# Nanobody mutations against toxin YoeB

The target is toxin YoeB: MTRKLVWTEQAWSDYLYWQGQDKKTLKRINKLIEAVLRSPFEGIGKPEPLKENLSGFWSRRIDDTHRLIYAVEDQYLTIIACRYHY

The starting nanobody, numbered sequentially along its chain: QVQLQESGGGLVQPGGSLRLSCAASGFHFSWFDMYWVRQAPEKGLEWVSTIRPVGGTTYYKDSVKGRFTVSRDNAKNTLYLQMNSLKPEDAAQYYCAKGKGGYRRGLKSLENIDYRGQGTQVTVSS

Predicted structure:
Amino acid sequence: MTRKLVWTEQAWSDYLYWQGQDKKTLKRINKLIEAVLRSPFEGIGKPEPLKENLSGFWSRRIDDTHRLIYAVEDQYLTIIACRYHY
Amino acid sequence: QVQLQESGGGLVQPGGSLRLSCAASGFHFSWFDMYWVRQAPEKGLEWVSTIRPVGGTTYYKDSVKGRFTVSRDNAKNTLYLQMNSLKPEDAAQYYCAKGKGGYRRGLKSLENIDYRGQGTQVTVSS
């Protein structure tokens, strides 16, 4: 791993929500984060750049309803959100 | 629509203090780098301060370090600038500004700003 993992308060709150509500979804999120850290722009979850007023952020599918939103910097990968659709 | 509404400007004596506020709406405030910029009469727009959404990391123009403090309250979608030890050269229209997504380089410049508010006037009388 070359980037450090950073969590926003929203992302951590979303993560804790899943830990308390749905362990399968939590496992999916963990796999997505591992994949993002390894290869930020390709891999599982149909990685897509967000557009318009969210341009610069990336999205991967957790399921039909929920997305993992993240930002990629030279030294950091920031998890922005992991609940709801954006 | 992105909306940024600054307040808290006014007239102050040299050495005085002001606290600016910026109410934000129409975007996910907690996702974005936020900026304070200013413009004095007959001068260009000047970067003042930046605060990142995570970790409380802040950046300041050299001439305001130690005197100004930027902060944010993500629960209230509000950006603040505490200005202490004000000098005549600090007099300007102060603007709250939103950065572009993706946390691009340019945290100490105007390059990554995509929206700004109407501004609030700070006047320092000699």

Every structure and binding outcome here is computed, and none has been measured.

## Asparagine in place of Arg52, Tyr103 and Arg104

The binder's Arg52 forms a salt bridge with target Glu73, its Tyr103 lies against target Phe57, Ala71, Glu73, Thr78 and Ile80, and its Arg104 has no stable contact. What happens when all three become asparagine?

Prediction: The variant scores far below the parent, the best design so far, and has no reliable pose. Losing the salt bridge and aromatic packing may explain this, but the mutations cannot be separated.

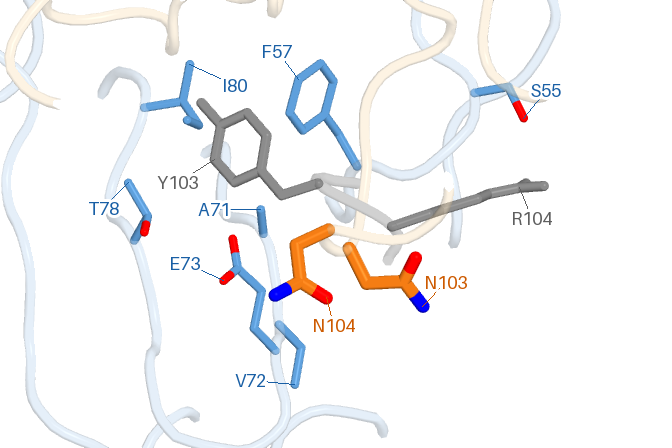
Asparagine in place of Tyr103 and Arg104, with old side chains gray, new ones orange and target residues, including Phe57 and Glu73, blue. These views use one predicted model apiece and draw its polar contacts as dashes; only those that persist from model to model count as bonds in the text.

## Tyrosine in place of Phe32

In the binder's CDR1 loop, Phe32 rests against target Phe57. What does adding a hydroxyl do?

Prediction: It puts the design far below the parent. No dependable complex emerges, perhaps because this hydrophobic contact cannot accommodate a polar group.

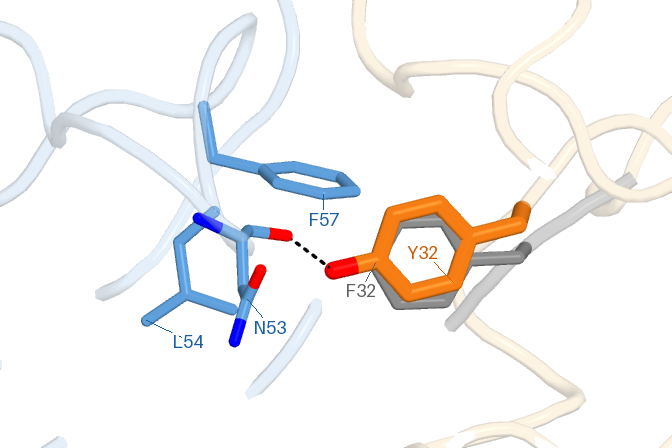
Tyrosine in place of Phe32, near target Asn53, Leu54 and Phe57.

## Glutamate in place of Tyr103

In CDR3, the binder's Tyr103 covers target Phe57, Ala71, Glu73, Thr78 and Ile80. How does an acidic side chain compare?

Prediction: Glutamate scores below the parent. It only grazes target Glu73, so lost packing and repulsion between like charges are plausible causes.

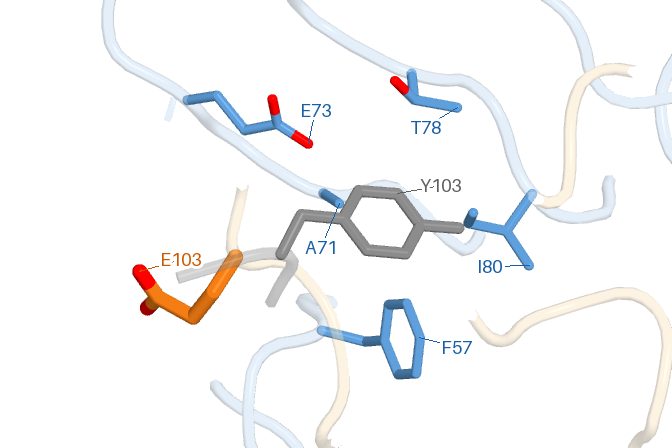
Glutamate in place of Tyr103, near target Phe57, Glu73 and Ile80.

## Glycine in place of Arg104

The binder's Arg104 has no lasting contact with YoeB. What follows from removing its side chain?

Prediction: The variant scores above the parent and takes its place. Gly104 just brushes target Glu73, which explains little, though glycine's flexibility may help CDR3 settle.

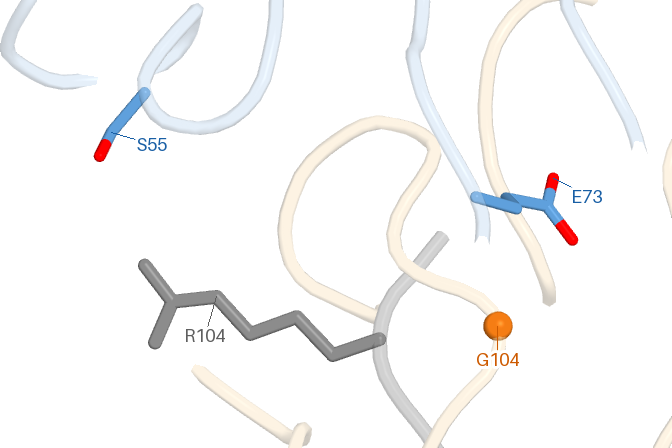
Glycine in place of Arg104, near target Ser55 and Glu73.

## Proline in place of Gly101

The backbone of the binder's Gly101, in CDR3, hydrogen-bonds to the backbone of target Ser55. How does proline fare here?

Prediction: It scores far below the parent, with no trustworthy pose. Proline restricts the backbone and lacks an amide hydrogen, either of which could disturb the loop's fit.

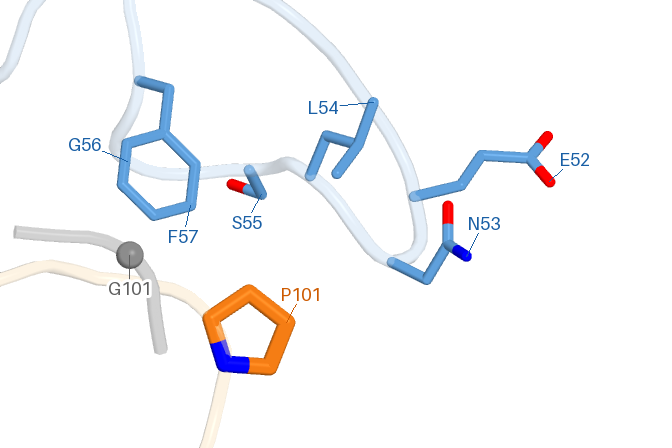
Proline in place of Gly101, near target Ser55, Gly56 and Phe57.

## Asparagine in place of Phe32

What if the binder's Phe32, which leans on target Phe57, becomes small and polar?

Prediction: The result falls far below the parent, and the binder's placement is uncertain. Together with the tyrosine variant, this suggests a need for a nonpolar side chain here.

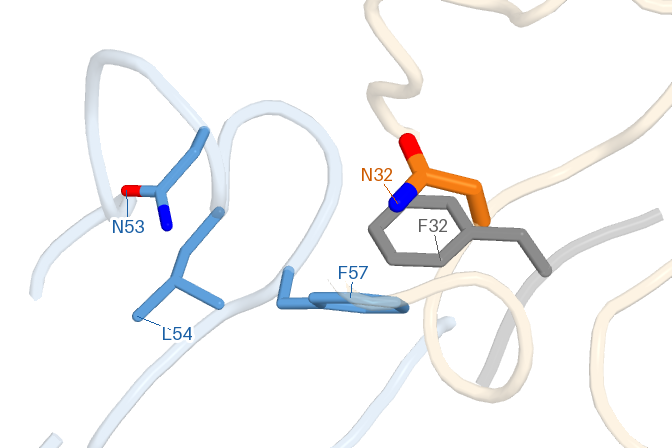
Asparagine in place of Phe32, near target Leu54 and Phe57.

## Tyrosine in place of His28

The binder's His28, in CDR1, sits against target Tyr86. What does a larger ring do?

Prediction: Tyrosine scores above the parent and is carried forward. It keeps the contact with target Tyr86 and also reaches target Leu54, probably burying more hydrophobic surface.

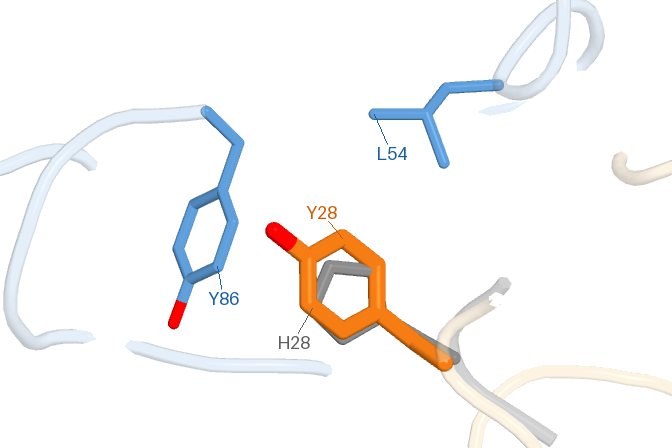
Tyrosine in place of His28, near target Leu54 and Tyr86.

## Phenylalanine in place of Pro53, alanine in place of Gly101

The binder's Pro53, in CDR2, has no consistent partner, while its Gly101 bonds to the backbone of target Ser55. How do these mutations fare together?

Prediction: The pair scores above the parent, and both stay. Phe53 lies against target Thr8, Thr78 and Ile80, while Ala101 trades the hydrogen bond for packing against target Gly56 and Phe57. Added nonpolar contact probably helps, though neither mutation can be credited alone.

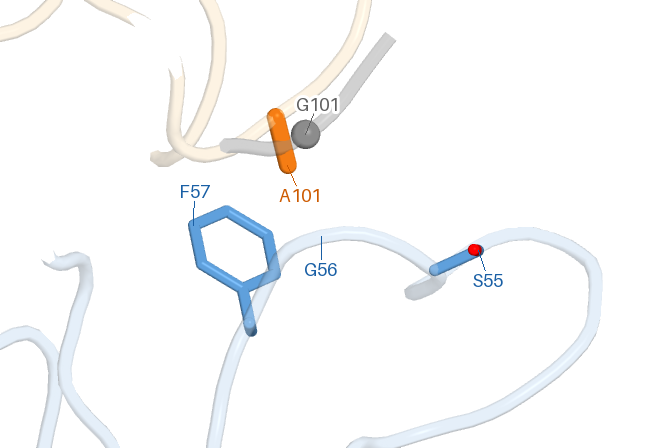
Alanine in place of Gly101, near target Ser55, Gly56 and Phe57.

## Glycine in place of Arg52, tyrosine in place of Phe53, isoleucine in place of Val54

In CDR2, Arg52 pairs with target Glu73, Phe53 meets target Thr8, Thr78 and Ile80, and Val54 touches target Val6 and Thr8. What comes of changing all three?

Prediction: This variant scores far below the parent. Tyr53 and Ile54 keep the same partners, but Gly52 has none, making the lost salt bridge the likeliest cause.

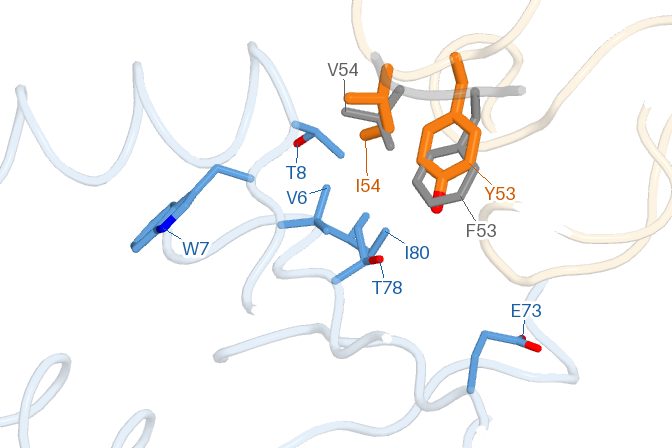
Tyrosine in place of Phe53 and isoleucine in place of Val54, near target Val6, Thr8, Thr78 and Ile80.

## Threonine in place of Phe53, glutamine in place of Val54, lysine in place of Gly104

The binder's Phe53 and Val54 together cover target Val6, Thr8, Thr78 and Ile80, and its Gly104 skims target Glu73. How do polar replacements compare?

Prediction: They score far below the parent and yield no convincing pose. Polar groups may suit this largely nonpolar patch poorly, and lysine may undo the benefit of glycine.

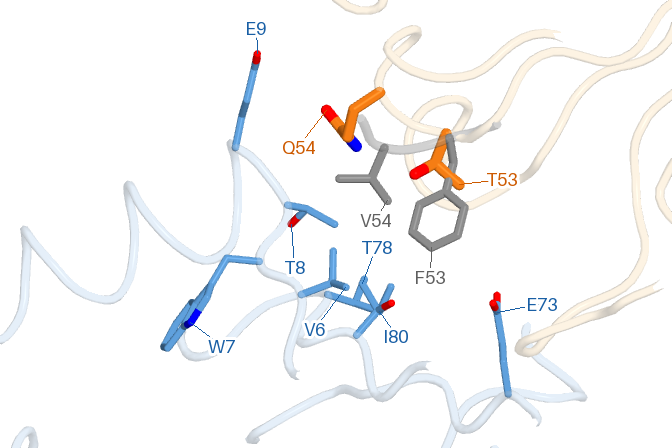
Threonine in place of Phe53 and glutamine in place of Val54, overlaid on the parent's pose near target Val6, Thr8 and Ile80.

## Isoleucine in place of Ala101, threonine in place of Ser109

In CDR3, Ala101 fits against target Gly56 and Phe57, while Ser109 has no regular contact. What does extra bulk do?

Prediction: The design scores below the parent. Ile101 keeps the same partners and Thr109 gains none, so the contacts do not explain the drop. Crowding by isoleucine is one possibility.

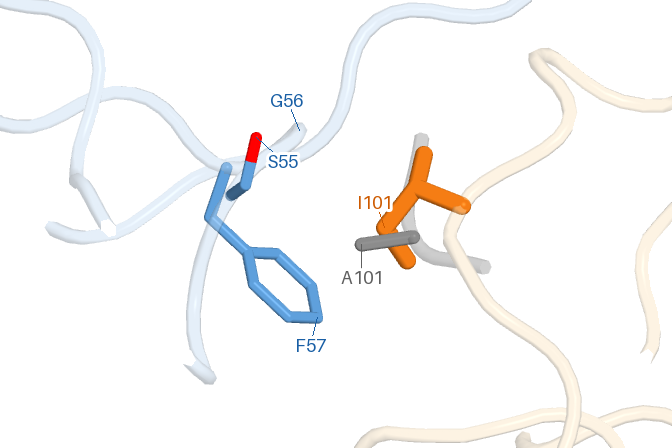
Isoleucine in place of Ala101, near target Gly56 and Phe57.

## Leucine in place of Trp31, lysine in place of Arg52, leucine in place of Phe53

The binder's Trp31 hydrogen-bonds to target Gln10 and nestles among target Leu54, Phe57, Ile69, Ile80 and Tyr86. Its Arg52 pairs with target Glu73, and its Phe53 meets target Thr8, Thr78 and Ile80. What happens with smaller side chains of similar character?

Prediction: The variant lands far below the parent, without a reliable pose. Leucines may leave gaps where the rings sit, although each mutation's share is unknown.

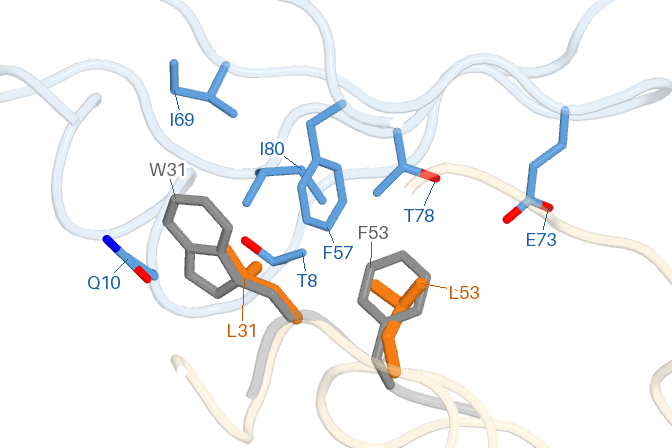
Leucine in place of Trp31 and Phe53, overlaid on the parent's pose near target Gln10, Phe57 and Ile80.

## Tyrosine in place of Trp31 and Phe32

The binder's Trp31 bonds to target Gln10 and fills the hydrophobic patch around target Phe57, a residue its Phe32 also touches. How do two tyrosines fare?

Prediction: They score far below the parent, and the pose is uncertain. Tyr32 alone produces a large drop in the starting design, so the effect of Tyr31 remains unclear.

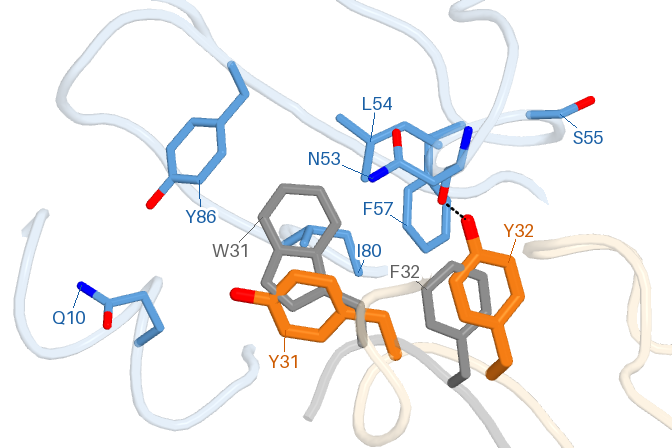
Tyrosine in place of Trp31 and Phe32, near target Gln10, Leu54, Phe57 and Tyr86.

## Leucine in place of Gly55, glutamate in place of Thr57, glutamine in place of Tyr103

The binder's Gly55 and Thr57, in CDR2, lack stable contacts, and in this parent its Tyr103 only grazes target Glu73. What does this combination do?

Prediction: It scores above the parent, and all three mutations are kept. Leu55 rests on target Val6 and Tyr76. That tyrosine also gains packing from the binder's Val54 and Glu57, and a hydrogen bond with the latter. Gln103 only brushes target Gly56, Val72 and Glu73, so the wider CDR2 contact is the probable reason, though no mutation is isolated.

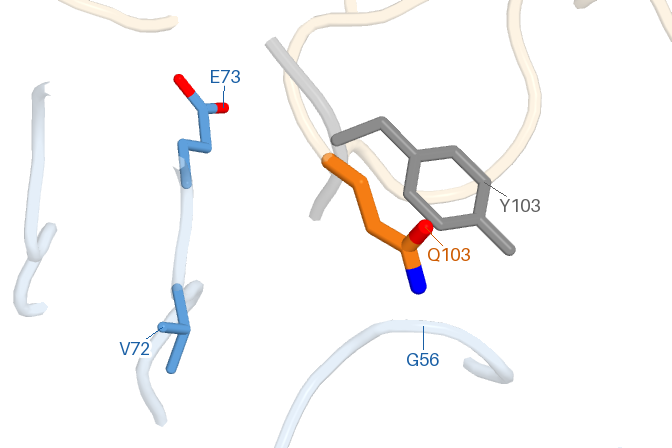
Glutamine in place of Tyr103, near target Gly56, Val72 and Glu73.

## Glutamine in place of Gly102, tyrosine in place of Gln103

In CDR3, Gly102 lightly touches target Gly56, Phe57, Ala71 and Glu73, and Gln103 skims target Gly56, Val72 and Glu73. What if both grow larger?

Prediction: The pair scores below the parent. Tyr103 lies against target Gly56, Val72 and Glu73 and hydrogen-bonds to the target's Trp58 and Gly56 backbone, while Gln102 has no lasting contact. These gains do not explain the outcome; losing glycine's flexibility may outweigh them.

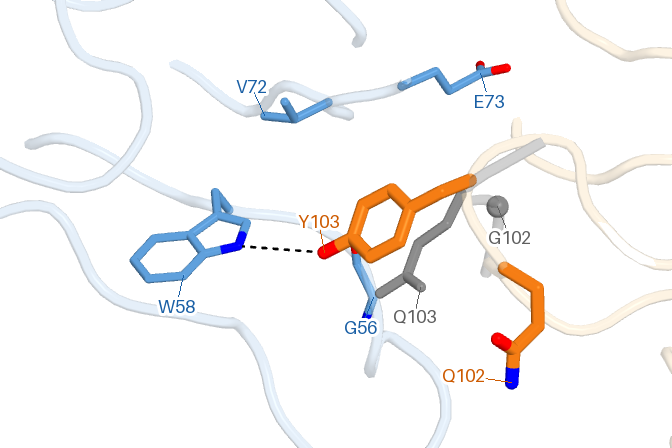
Glutamine in place of Gly102 and tyrosine in place of Gln103, near target Gly56, Trp58 and Glu73.

## Phenylalanine in place of Trp31

The binder's Trp31 hydrogen-bonds to target Gln10 and packs against it and target Leu54, Phe57, Ile69, Ile80 and Tyr86. How does a single ring compare?

Prediction: Phenylalanine scores far below the parent. It loses target Gln10 and Ile69 while keeping the other partners, suggesting that tryptophan's reach and ring NH matter.

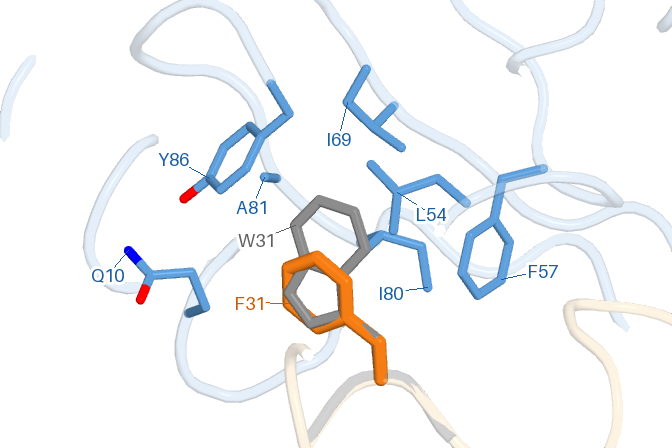
Phenylalanine in place of Trp31, near target Gln10, Phe57, Ile69 and Ile80.

## Lysine in place of Arg52, tyrosine in place of Phe53

The binder's Arg52 pairs with target Glu73, and its Phe53 now rests on target Thr78 and Ile80. What do two conservative mutations do?

Prediction: Together they score below the parent. Lys52 keeps the salt bridge and Tyr53 meets target Thr8, Thr78 and Ile80, but the binder's Val54 loses target Tyr76. Either mutation may shift CDR2.

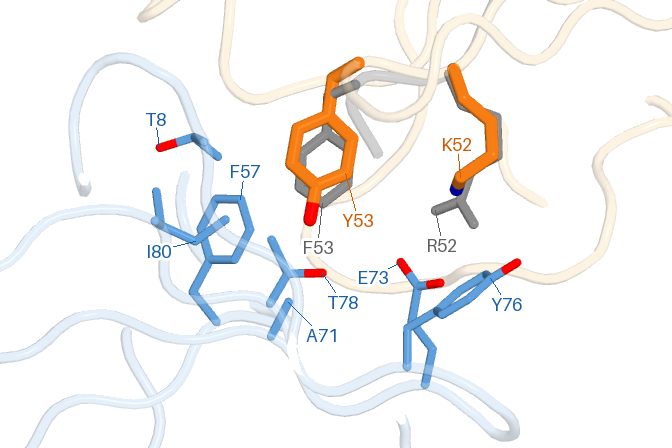
Lysine in place of Arg52 and tyrosine in place of Phe53, near target Glu73, Tyr76, Thr78 and Ile80.

## Serine in place of Arg52, arginine in place of Ala101

The binder's Arg52 bridges to target Glu73, while its Ala101 touches target Gly56 and Phe57. What happens when the positive charge moves from CDR2 to CDR3?

Prediction: The variant scores far below the parent. Ser52 has no stable partner, while Arg101 keeps alanine's contacts and takes over the salt bridge. The binder's Val54 trades target Tyr76 for Thr78, and its Leu55 loses target Val6 and Tyr76. A bridge from position 52 may therefore help hold CDR2 in place.

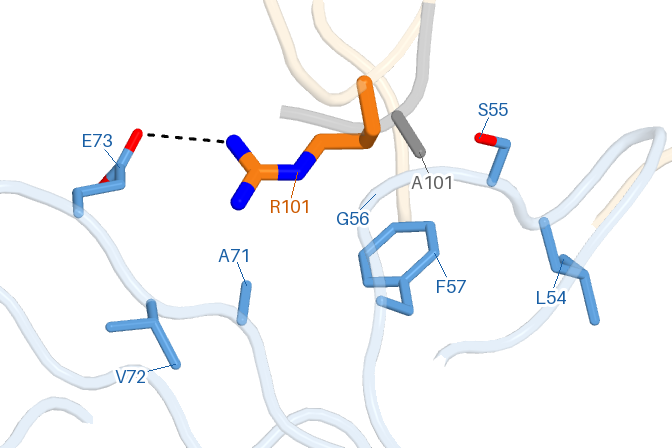
Arginine in place of Ala101, near target Gly56, Phe57 and Glu73.

## What does YoeB want from a binder?

The best design overall: QVQLQESGGGLVQPGGSLRLSCAASGFYFSWFDMYWVRQAPEKGLEWVSTIRFVLGETYYKDSVKGRFTVSRDNAKNTLYLQMNSLKPEDAAQYYCAKGKAGQGRGLKSLENIDYRGQGTQVTVSS

It carries Tyr28, Phe53, Leu55, Glu57, Ala101, Gln103 and Gly104, scores far above the starting nanobody and has a confidently predicted interface.

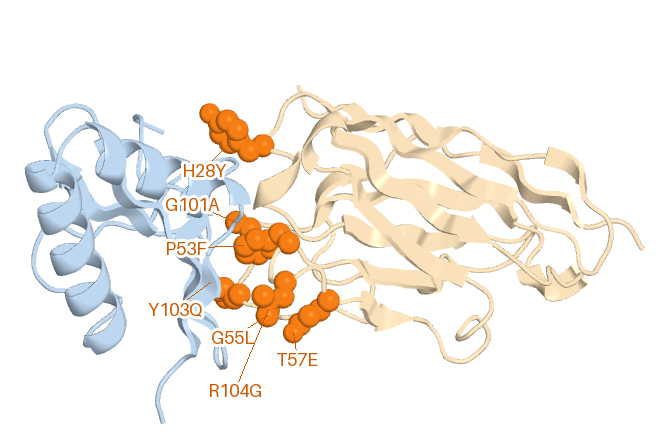
The whole final complex, with the target pale blue, the binder pale orange and side chains that differ from the start as orange spheres.

In CDR1, the predictions favor aromatic residues over the hydrophobic surface around target Leu54, Phe57 and Tyr86: tyrosine at 28, phenylalanine at 32 and tryptophan at 31, which also hydrogen-bonds to target Gln10.

In CDR2, they favor arginine at 52 opposite target Glu73, then nonpolar side chains at 53 to 55 against the target strands bearing Val6, Tyr76, Thr78 and Ile80. Glutamate at 57 adds a hydrogen bond to target Tyr76. All of this CDR2 evidence comes from combined mutations.

In CDR3, they favor small residues: alanine at 101 and glycine at 102 and 104, the last forming a backbone hydrogen bond to target Glu73 in the final model. Position 103 accepts glutamine alongside the expanded CDR2 contacts.

The predictions argue against a smaller ring at binder position 31, polar groups at 32, proline at 101, glutamate at 103 and, less directly, any replacement of Arg52.